The target is an anti-sigma factor antagonist from Streptomyces.

Target sequence: MHSRSGKASPGIEVDTRGDRAVVRPYGEMDVARAEAFRQAVFEALAGEPRVTDVVVDLQHLAFCDSSGLNVLLNARTAVAATGQNLYLAAPREQFLRLLELTGSQDLFTIEPAPPF

Starting binder: SREERKELIKGFEELLKKAGENPKLEQLLEFLKRMFKKFKRLVKRGESISALKRILKIMQIPYEQQEEEANQ

Predicted starting complex, target first:
């Protein structure tokens, strides 16, 4: 059964299939968009039926600053509290440099390929 | 039970009150209000107590972190 993708806000898609929710931001993630990003991620975590995994698909995210990273750090805390899992998929070079700059490379489970 | 569901609704209402006391949390409050509408629908549909507890726990996390940041 194929899930339909939905839009949580301009430039953020959410696609839930089975027990996995994919949050897919596009373009540039900055302070103006960080709250919408947080809402999409936390709404996916809080969804019913419960998903086991939330995957943040970074393949289309050309730029991310510390405000976007803070959203992911908050989500990491949430999955630790609920026993759900958080994965980051297909990060682009700029995002990987942000992780290196902030010393955050080892905080996330990163998959090189997009989730689907 | 009906009593546990009432306690969960009151717990979410307390979260909304706390978020509303801090004007720096306006965007979070708007989000929490939308999630509360969904939460109430789940309660009316008979969603399990464990699922409702999980949802409320998730919604408290961004409040706790943003409240901590606002006080620094």
């Amino acid at each position: 059964m194929h899930s339909r993708s939905g839009k949580a806000s301009p430039g953020i898609e959410v696609d839930t299939r089975g027990d996995r929710a994919v949050v897919r931001p596009y373009g540039e993630m900055d302070v103006a968009r960080a709250e919408a990003f947080r809402q999409a991620v936390f709404e996916a975590l809080a969804g019913e039926p419960r998903v086991t995994d939330v995957v943040v698909d970074l393949q289309h995210l050309a730029f991310c600053d510390s405000s976007g990273l803070n959203v992911l750090l908050n989500a990491r805390t949430a999955v630790a509290a609920t026993g759900q899992n958080l994965y980051l998929a297909a990060p682009r070079e700029q995002f990987l440099r942000l992780l290196e700059l902030t010393g955050s490379q080892d905080l996330f489970t990163i998959e090189p390929a997009p989730p689907f | 039970s009906r009593e546990e569901r009432k306690e969960l609704i009151k717990g979410f209402e307390e979260l909304l009150k706390k978020a509303g006391e801090n004007p720096k949390l306006e965007q979070l409050l708007e989000f929490l209000k939308r999630m509360f509408k969904k939460f109430k629908r789940l309660v009316k549909r008979g969603e399990s107590i464990s699922a409702l507890k999980r949802i409320l726990k998730i919604m408290q996390i961004p409040y706790e972190q943003q409240e901590e940041e606002a006080n620094q």

Every structure and outcome here is a computer prediction, with no assay behind it.

Binder F31, in helix 2, rests against target Q39 and F42, and P62, in helix 3, against target R38 and F42. How would you rate F31L with P62W for affinity? Strongly negative, most likely. The model cannot place this variant reliably. Shrinking one side chain and enlarging the other may spoil the fit around target F42, but either edit could be responsible.

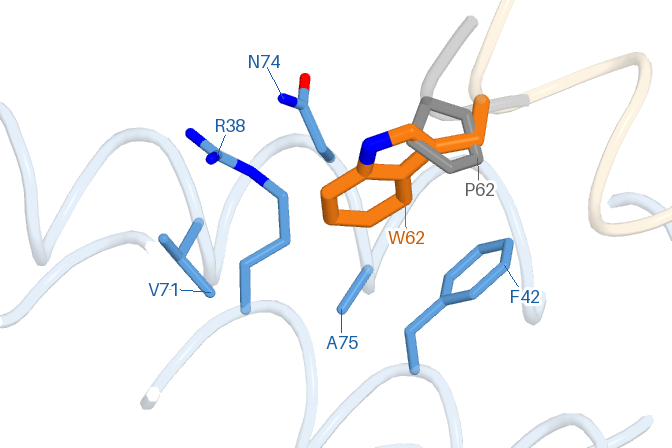
P62W beside target R38, F42, V71, N74 and A75, with the old side chain gray, the new one orange and target residues blue. Here and below, any dashes link polar atoms that lie close in one sampled model; the discussion ignores those that don't recur across predictions.

In helix 3, I55 grazes target A46 and E48, and Q66 grazes target E35 and R38. Would switching to I55F with Q66A improve our hit? No, a large predicted setback. F55 settles against target A46, but A66 has no lasting contact. Binder Q27 also leaves target E35, and binder R54 loses its hydrogen bond to the target's G47 backbone. Perhaps the binder shifts, though neither edit is isolated.

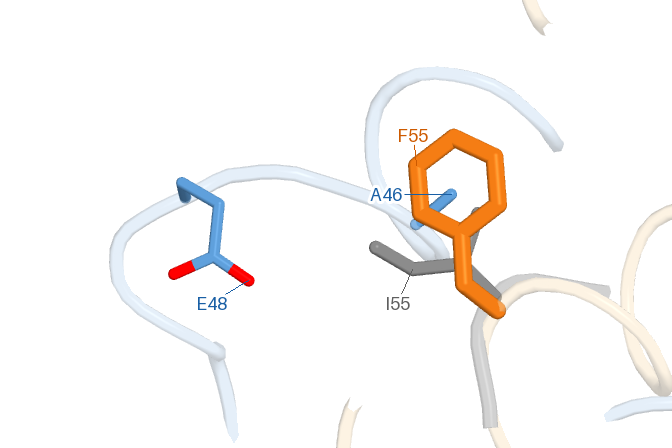
I55F beside target A46 and E48.

Take Q66M alone, replacing that glutamine at the fringe of target E35 and R38. Upgrade or downgrade? A steep downgrade in predicted binding. Methionine lies more fully against both residues, so the contacts do not explain the loss.

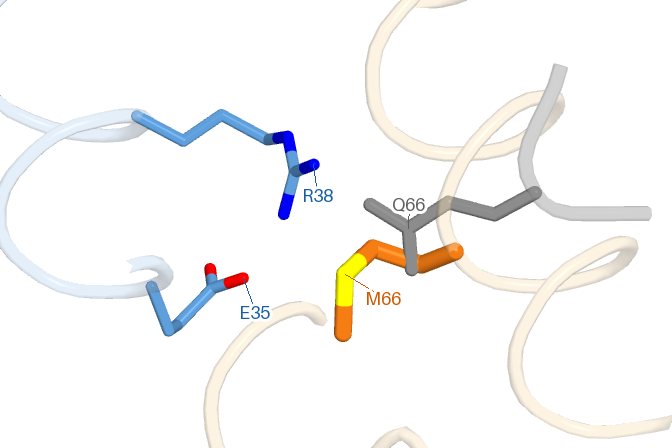
Q66M beside target E35 and R38.

Binder I61, in helix 3, meets target F42, T77 and A78. If I61V were the only difference, would binding stay the same? No, it is predicted to decrease. Valine keeps target T77 and A78 and adds N74, but misses F42. Binder F31 and R34 gain contact with target R38 and Q39, respectively, yet this apparently cannot replace isoleucine's longer hydrophobic reach.

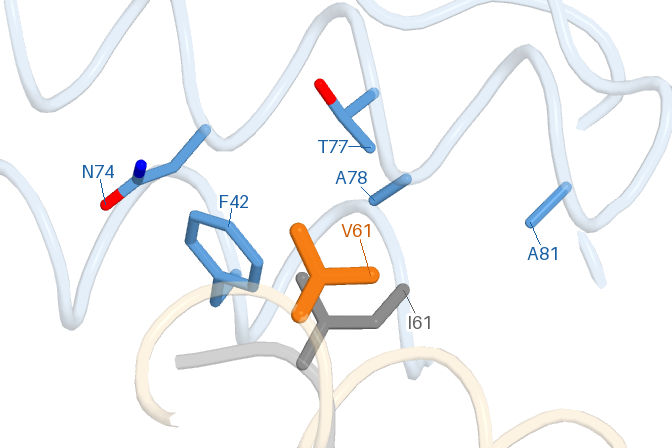
I61V beside target F42, N74, T77, A78 and A81.

Binder K57, also in helix 3, leans on target A81. What is the verdict on K57R? Beneficial, by prediction, and this variant becomes the best design so far. Arginine keeps the positive charge but only brushes A81, leaving the gain unexplained.

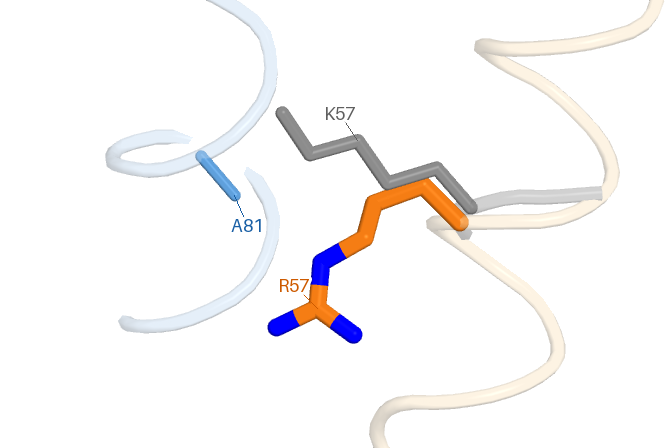
K57R beside target A81.

Binder K38, in helix 2, forms a salt bridge with target E43. How does K38R rate for affinity? Very negative, most likely. Arginine retains the bridge and also presses against E43, so no missing contact accounts for this. Its broader tip may suit the site less well.

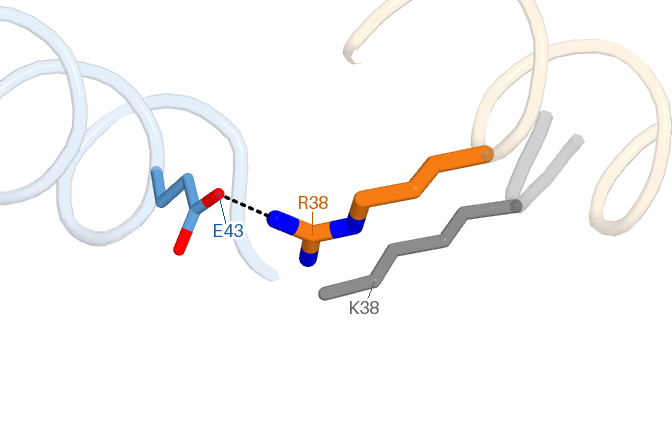
K38R beside target E43.

Return to binder F31, whose ring lies against target Q39 and F42. Would F31Y improve on the best design so far? No, the prediction is a major setback, with no trustworthy placement of the binder. Tyrosine adds only a hydroxyl, which may lack room or a hydrogen-bonding partner here.

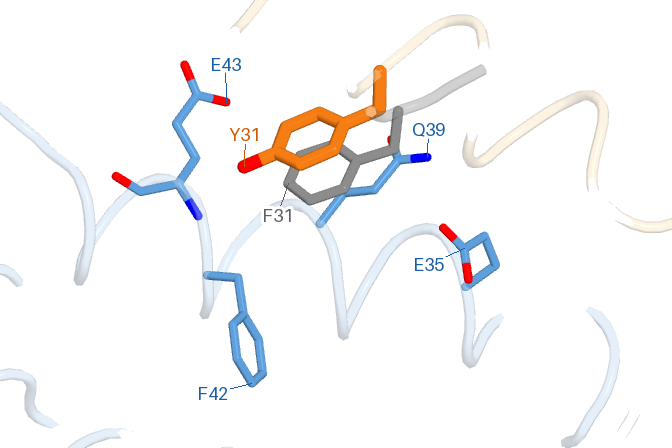
F31Y beside target E35, Q39, F42 and E43.

Now K38Q changes the lysine paired with target E43. Is this an upgrade or a downgrade? A large computed downgrade, and the binding arrangement becomes uncertain. Neutral glutamine cannot form a salt bridge. Since arginine also fared badly, the site probably needs lysine's shape as well as its charge.

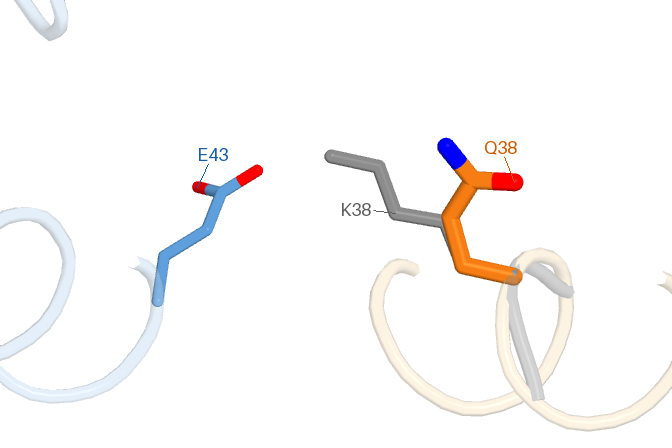
K38Q, laid onto the earlier design's pose, beside target E43.

Binder A51, in helix 3, just reaches E48 in a target loop. With A51K alone, would binding be unchanged? No, it is expected to fall sharply, and no dependable complex emerges. A positive charge near glutamate sounds attractive, but a long side chain may not fit so close to the loop.

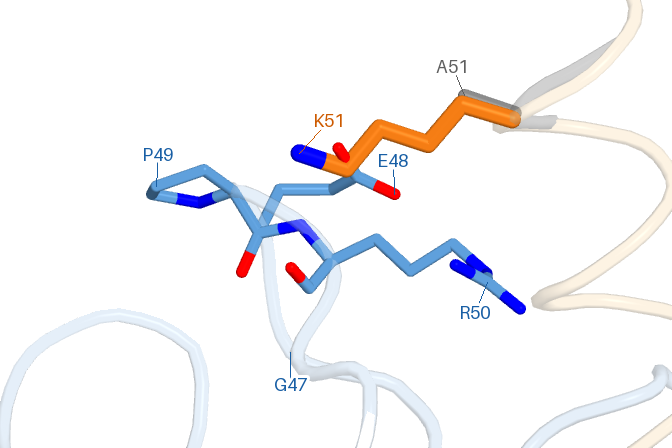
A51K, laid onto the earlier design's pose, beside target G47, E48, P49 and R50.

In the best design so far, binder P62 touches target F42. Your verdict on P62Y? Beneficial, the model says, and it is carried forward with K57R. Tyrosine spreads across target R38, Q39 and F42 and hydrogen-bonds to target E35. Binder Q65 and E69 gain hydrogen bonds to target N74, while binder F31 leaves target F42 and binder R54 leaves target T82 and Q84. Wider coverage probably helps, as may removing a proline from a helix. The earlier tryptophan came with F31L, so it cannot tell us whether a larger ring fits.

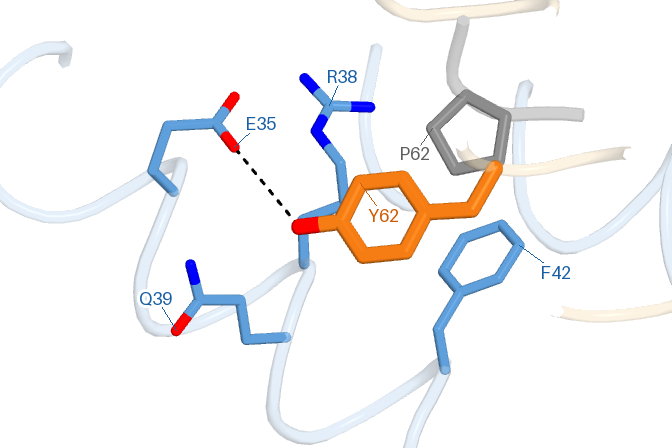
P62Y beside target E35, R38, Q39 and F42.

Binder F31 now rests on target Q39 and E43. Is F31D positive, negative or null for affinity? Heavily negative, most likely, and the model finds no convincing way to seat the binder. Aspartate gives up the ring's surface and would bring a negative charge near target E43, both plausible penalties.

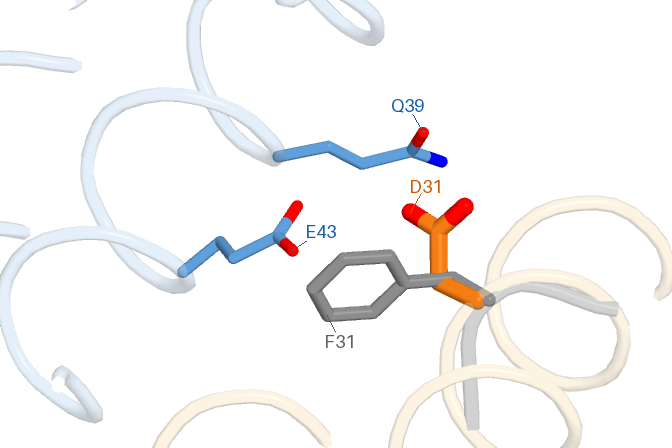
F31D, laid onto the earlier design's pose, beside target Q39 and E43.

Binder Q66 now lies against target R38. Would adopting Q66N improve our hit? No, it is predicted to be a lateral change, and glutamine stays. The shorter asparagine only skims target E35 and R38. Meanwhile binder Y62 hydrogen-bonds to target Q39 and binder E69 pairs with target R38, perhaps offsetting the looser contact.

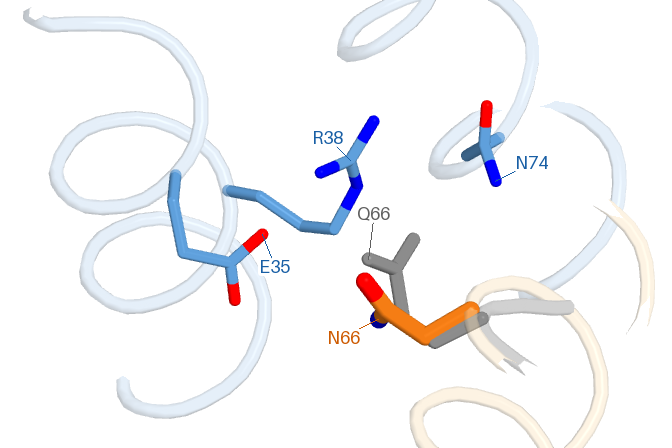
Q66N beside target E35, R38 and N74.

Binder L42, in helix 2, touches target E48, while Q66 still meets target R38. Is L42F with Q66M an upgrade or a downgrade? A predicted upgrade, and both edits join the best design so far. The binder's new F42 lies against target G47 and P49, and M66 stays on target R38. Binder F31 regains target F42, and binder M35 reaches target A46. Binder R45 forms a salt bridge with target E48, and binder E47 moves away from that like charge, although binder R54 loses hydrogen bonds to the backbone of target L45 and G47.

A better fit along the loop is a plausible reason. Still, Q66M alone did badly in an earlier background and L42F is never tested alone, so the credit belongs to the pair.

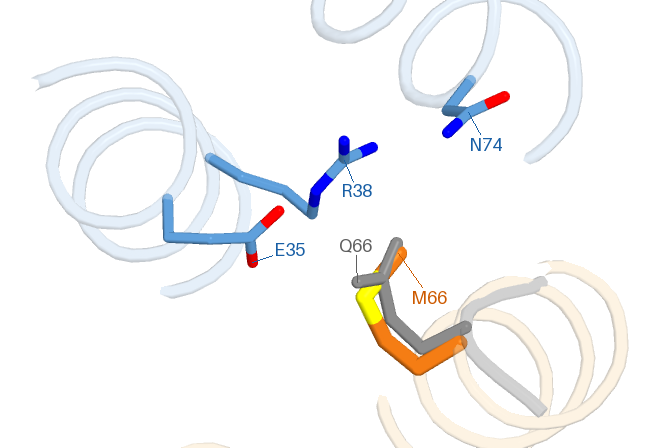
Q66M beside target E35, R38 and N74.

Binder M59, in helix 3, makes glancing contact with target F42 and A46. If M59L were the only difference, would binding hold steady? Yes, it is expected to stay about the same, and methionine is kept. Leucine nestles against A46, suggesting that either hydrophobic side chain serves at this peripheral position.

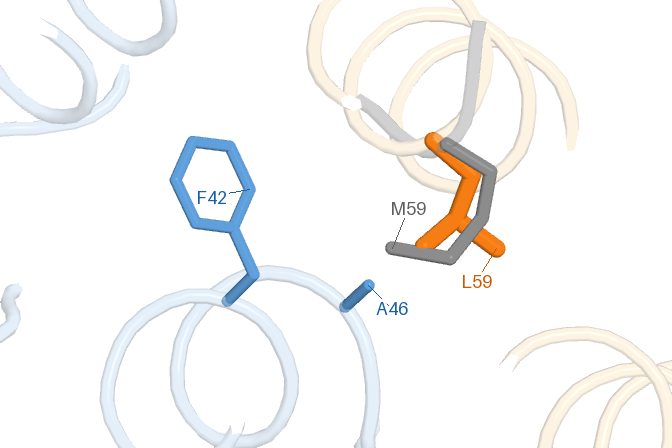
M59L beside target F42 and A46.

Binder F31 now covers target Q39, F42 and E43, while Q65, in helix 3, touches target N74 and hydrogen-bonds to its backbone. What is the verdict on F31D with Q65Y? Severely detrimental, by prediction, with no reliable docking. F31D did this on its own before, so it may suffice here, and we learn little about tyrosine at 65.

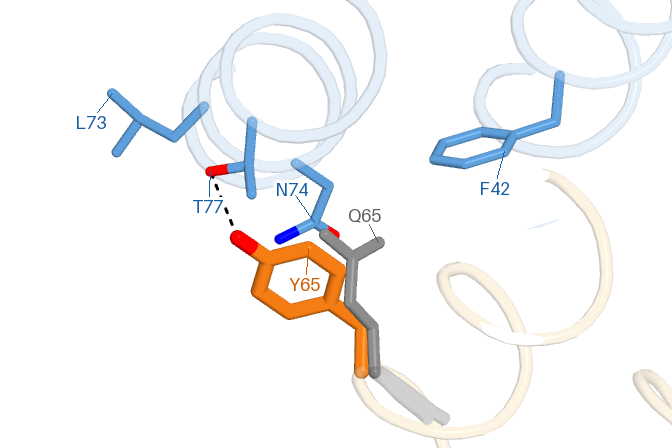
Q65Y beside target F42, L73, N74 and T77.

In helix 3, R54 hydrogen-bonds to the target's P49 backbone and touches target T82 and Q84. Binder I58 sits among target F42, L45, A46, A78 and T82. How would you rate R54G with I58V for affinity? Negative, most likely. Glycine merely brushes target R50, and valine keeps only target L45. Binder F31 also loses target F42, though binder Y62 regains a hydrogen bond to target E35 and binder E69 moves clear of that glutamate. Lost packing probably matters, and glycine may loosen the helix, but the edits cannot be separated.

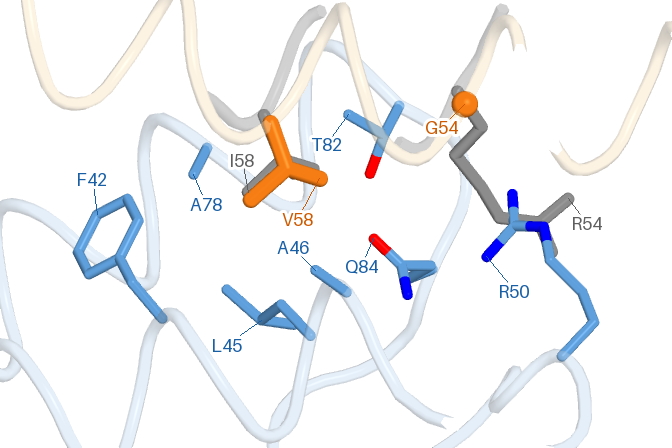
I58V and R54G beside target F42, L45, A46, R50, A78, T82 and Q84.

E47, in a binder loop, rests against target P49. Would taking E47Y improve our hit? No, the computed change is a lateral one, so glutamate remains. Tyrosine also meets P49, but binder A51 loses that proline and binder R45 loses its salt bridge to target E48. Any benefit from the ring may be cancelled by those losses.

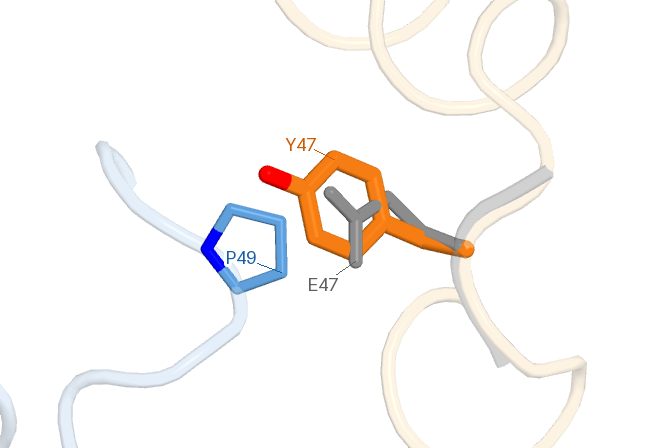
E47Y beside target P49.

The best design overall carries L42F, K57R, P62Y and Q66M. It is predicted to bind far better than the start, with a confidently modelled interface.

Final binder: SREERKELIKGFEELLKKAGENPKLEQLLEFLKRMFKKFKRFVKRGESISALKRILRIMQIYYEQMEEEANQ

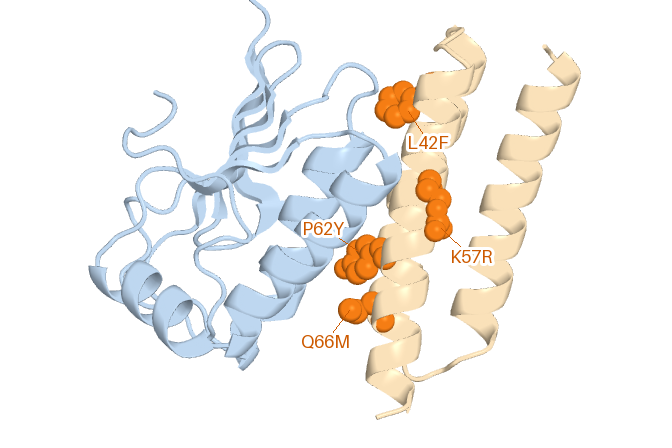
The whole final complex, with the target pale blue, the binder pale orange and side chains that differ from the start as orange spheres.

So what does this target want? The predictions favor hydrophobic coverage of target F42 and its helical neighbors, using binder phenylalanine at 31, isoleucine at 58 and tyrosine at 62, with isoleucine at 61 beside target A78. They favor lysine specifically at binder 38, facing target E43, and arginine at binder 57. Along the target's G47 to P49 loop, the preferred binder has a small alanine at 51, arginines at 45 and 54 for polar contacts, and phenylalanine at 42, which is supported only together with methionine at 66. Binder positions 47 and 59 look more tolerant.

The predictions argue against a hydroxyl or negative charge at binder 31, arginine or glutamine at 38, lysine at 51, valine at 61, and trimming 54 and 58 together. They also caution against judging an edit by added contact alone, since a side chain can touch more of this target and still lower predicted binding.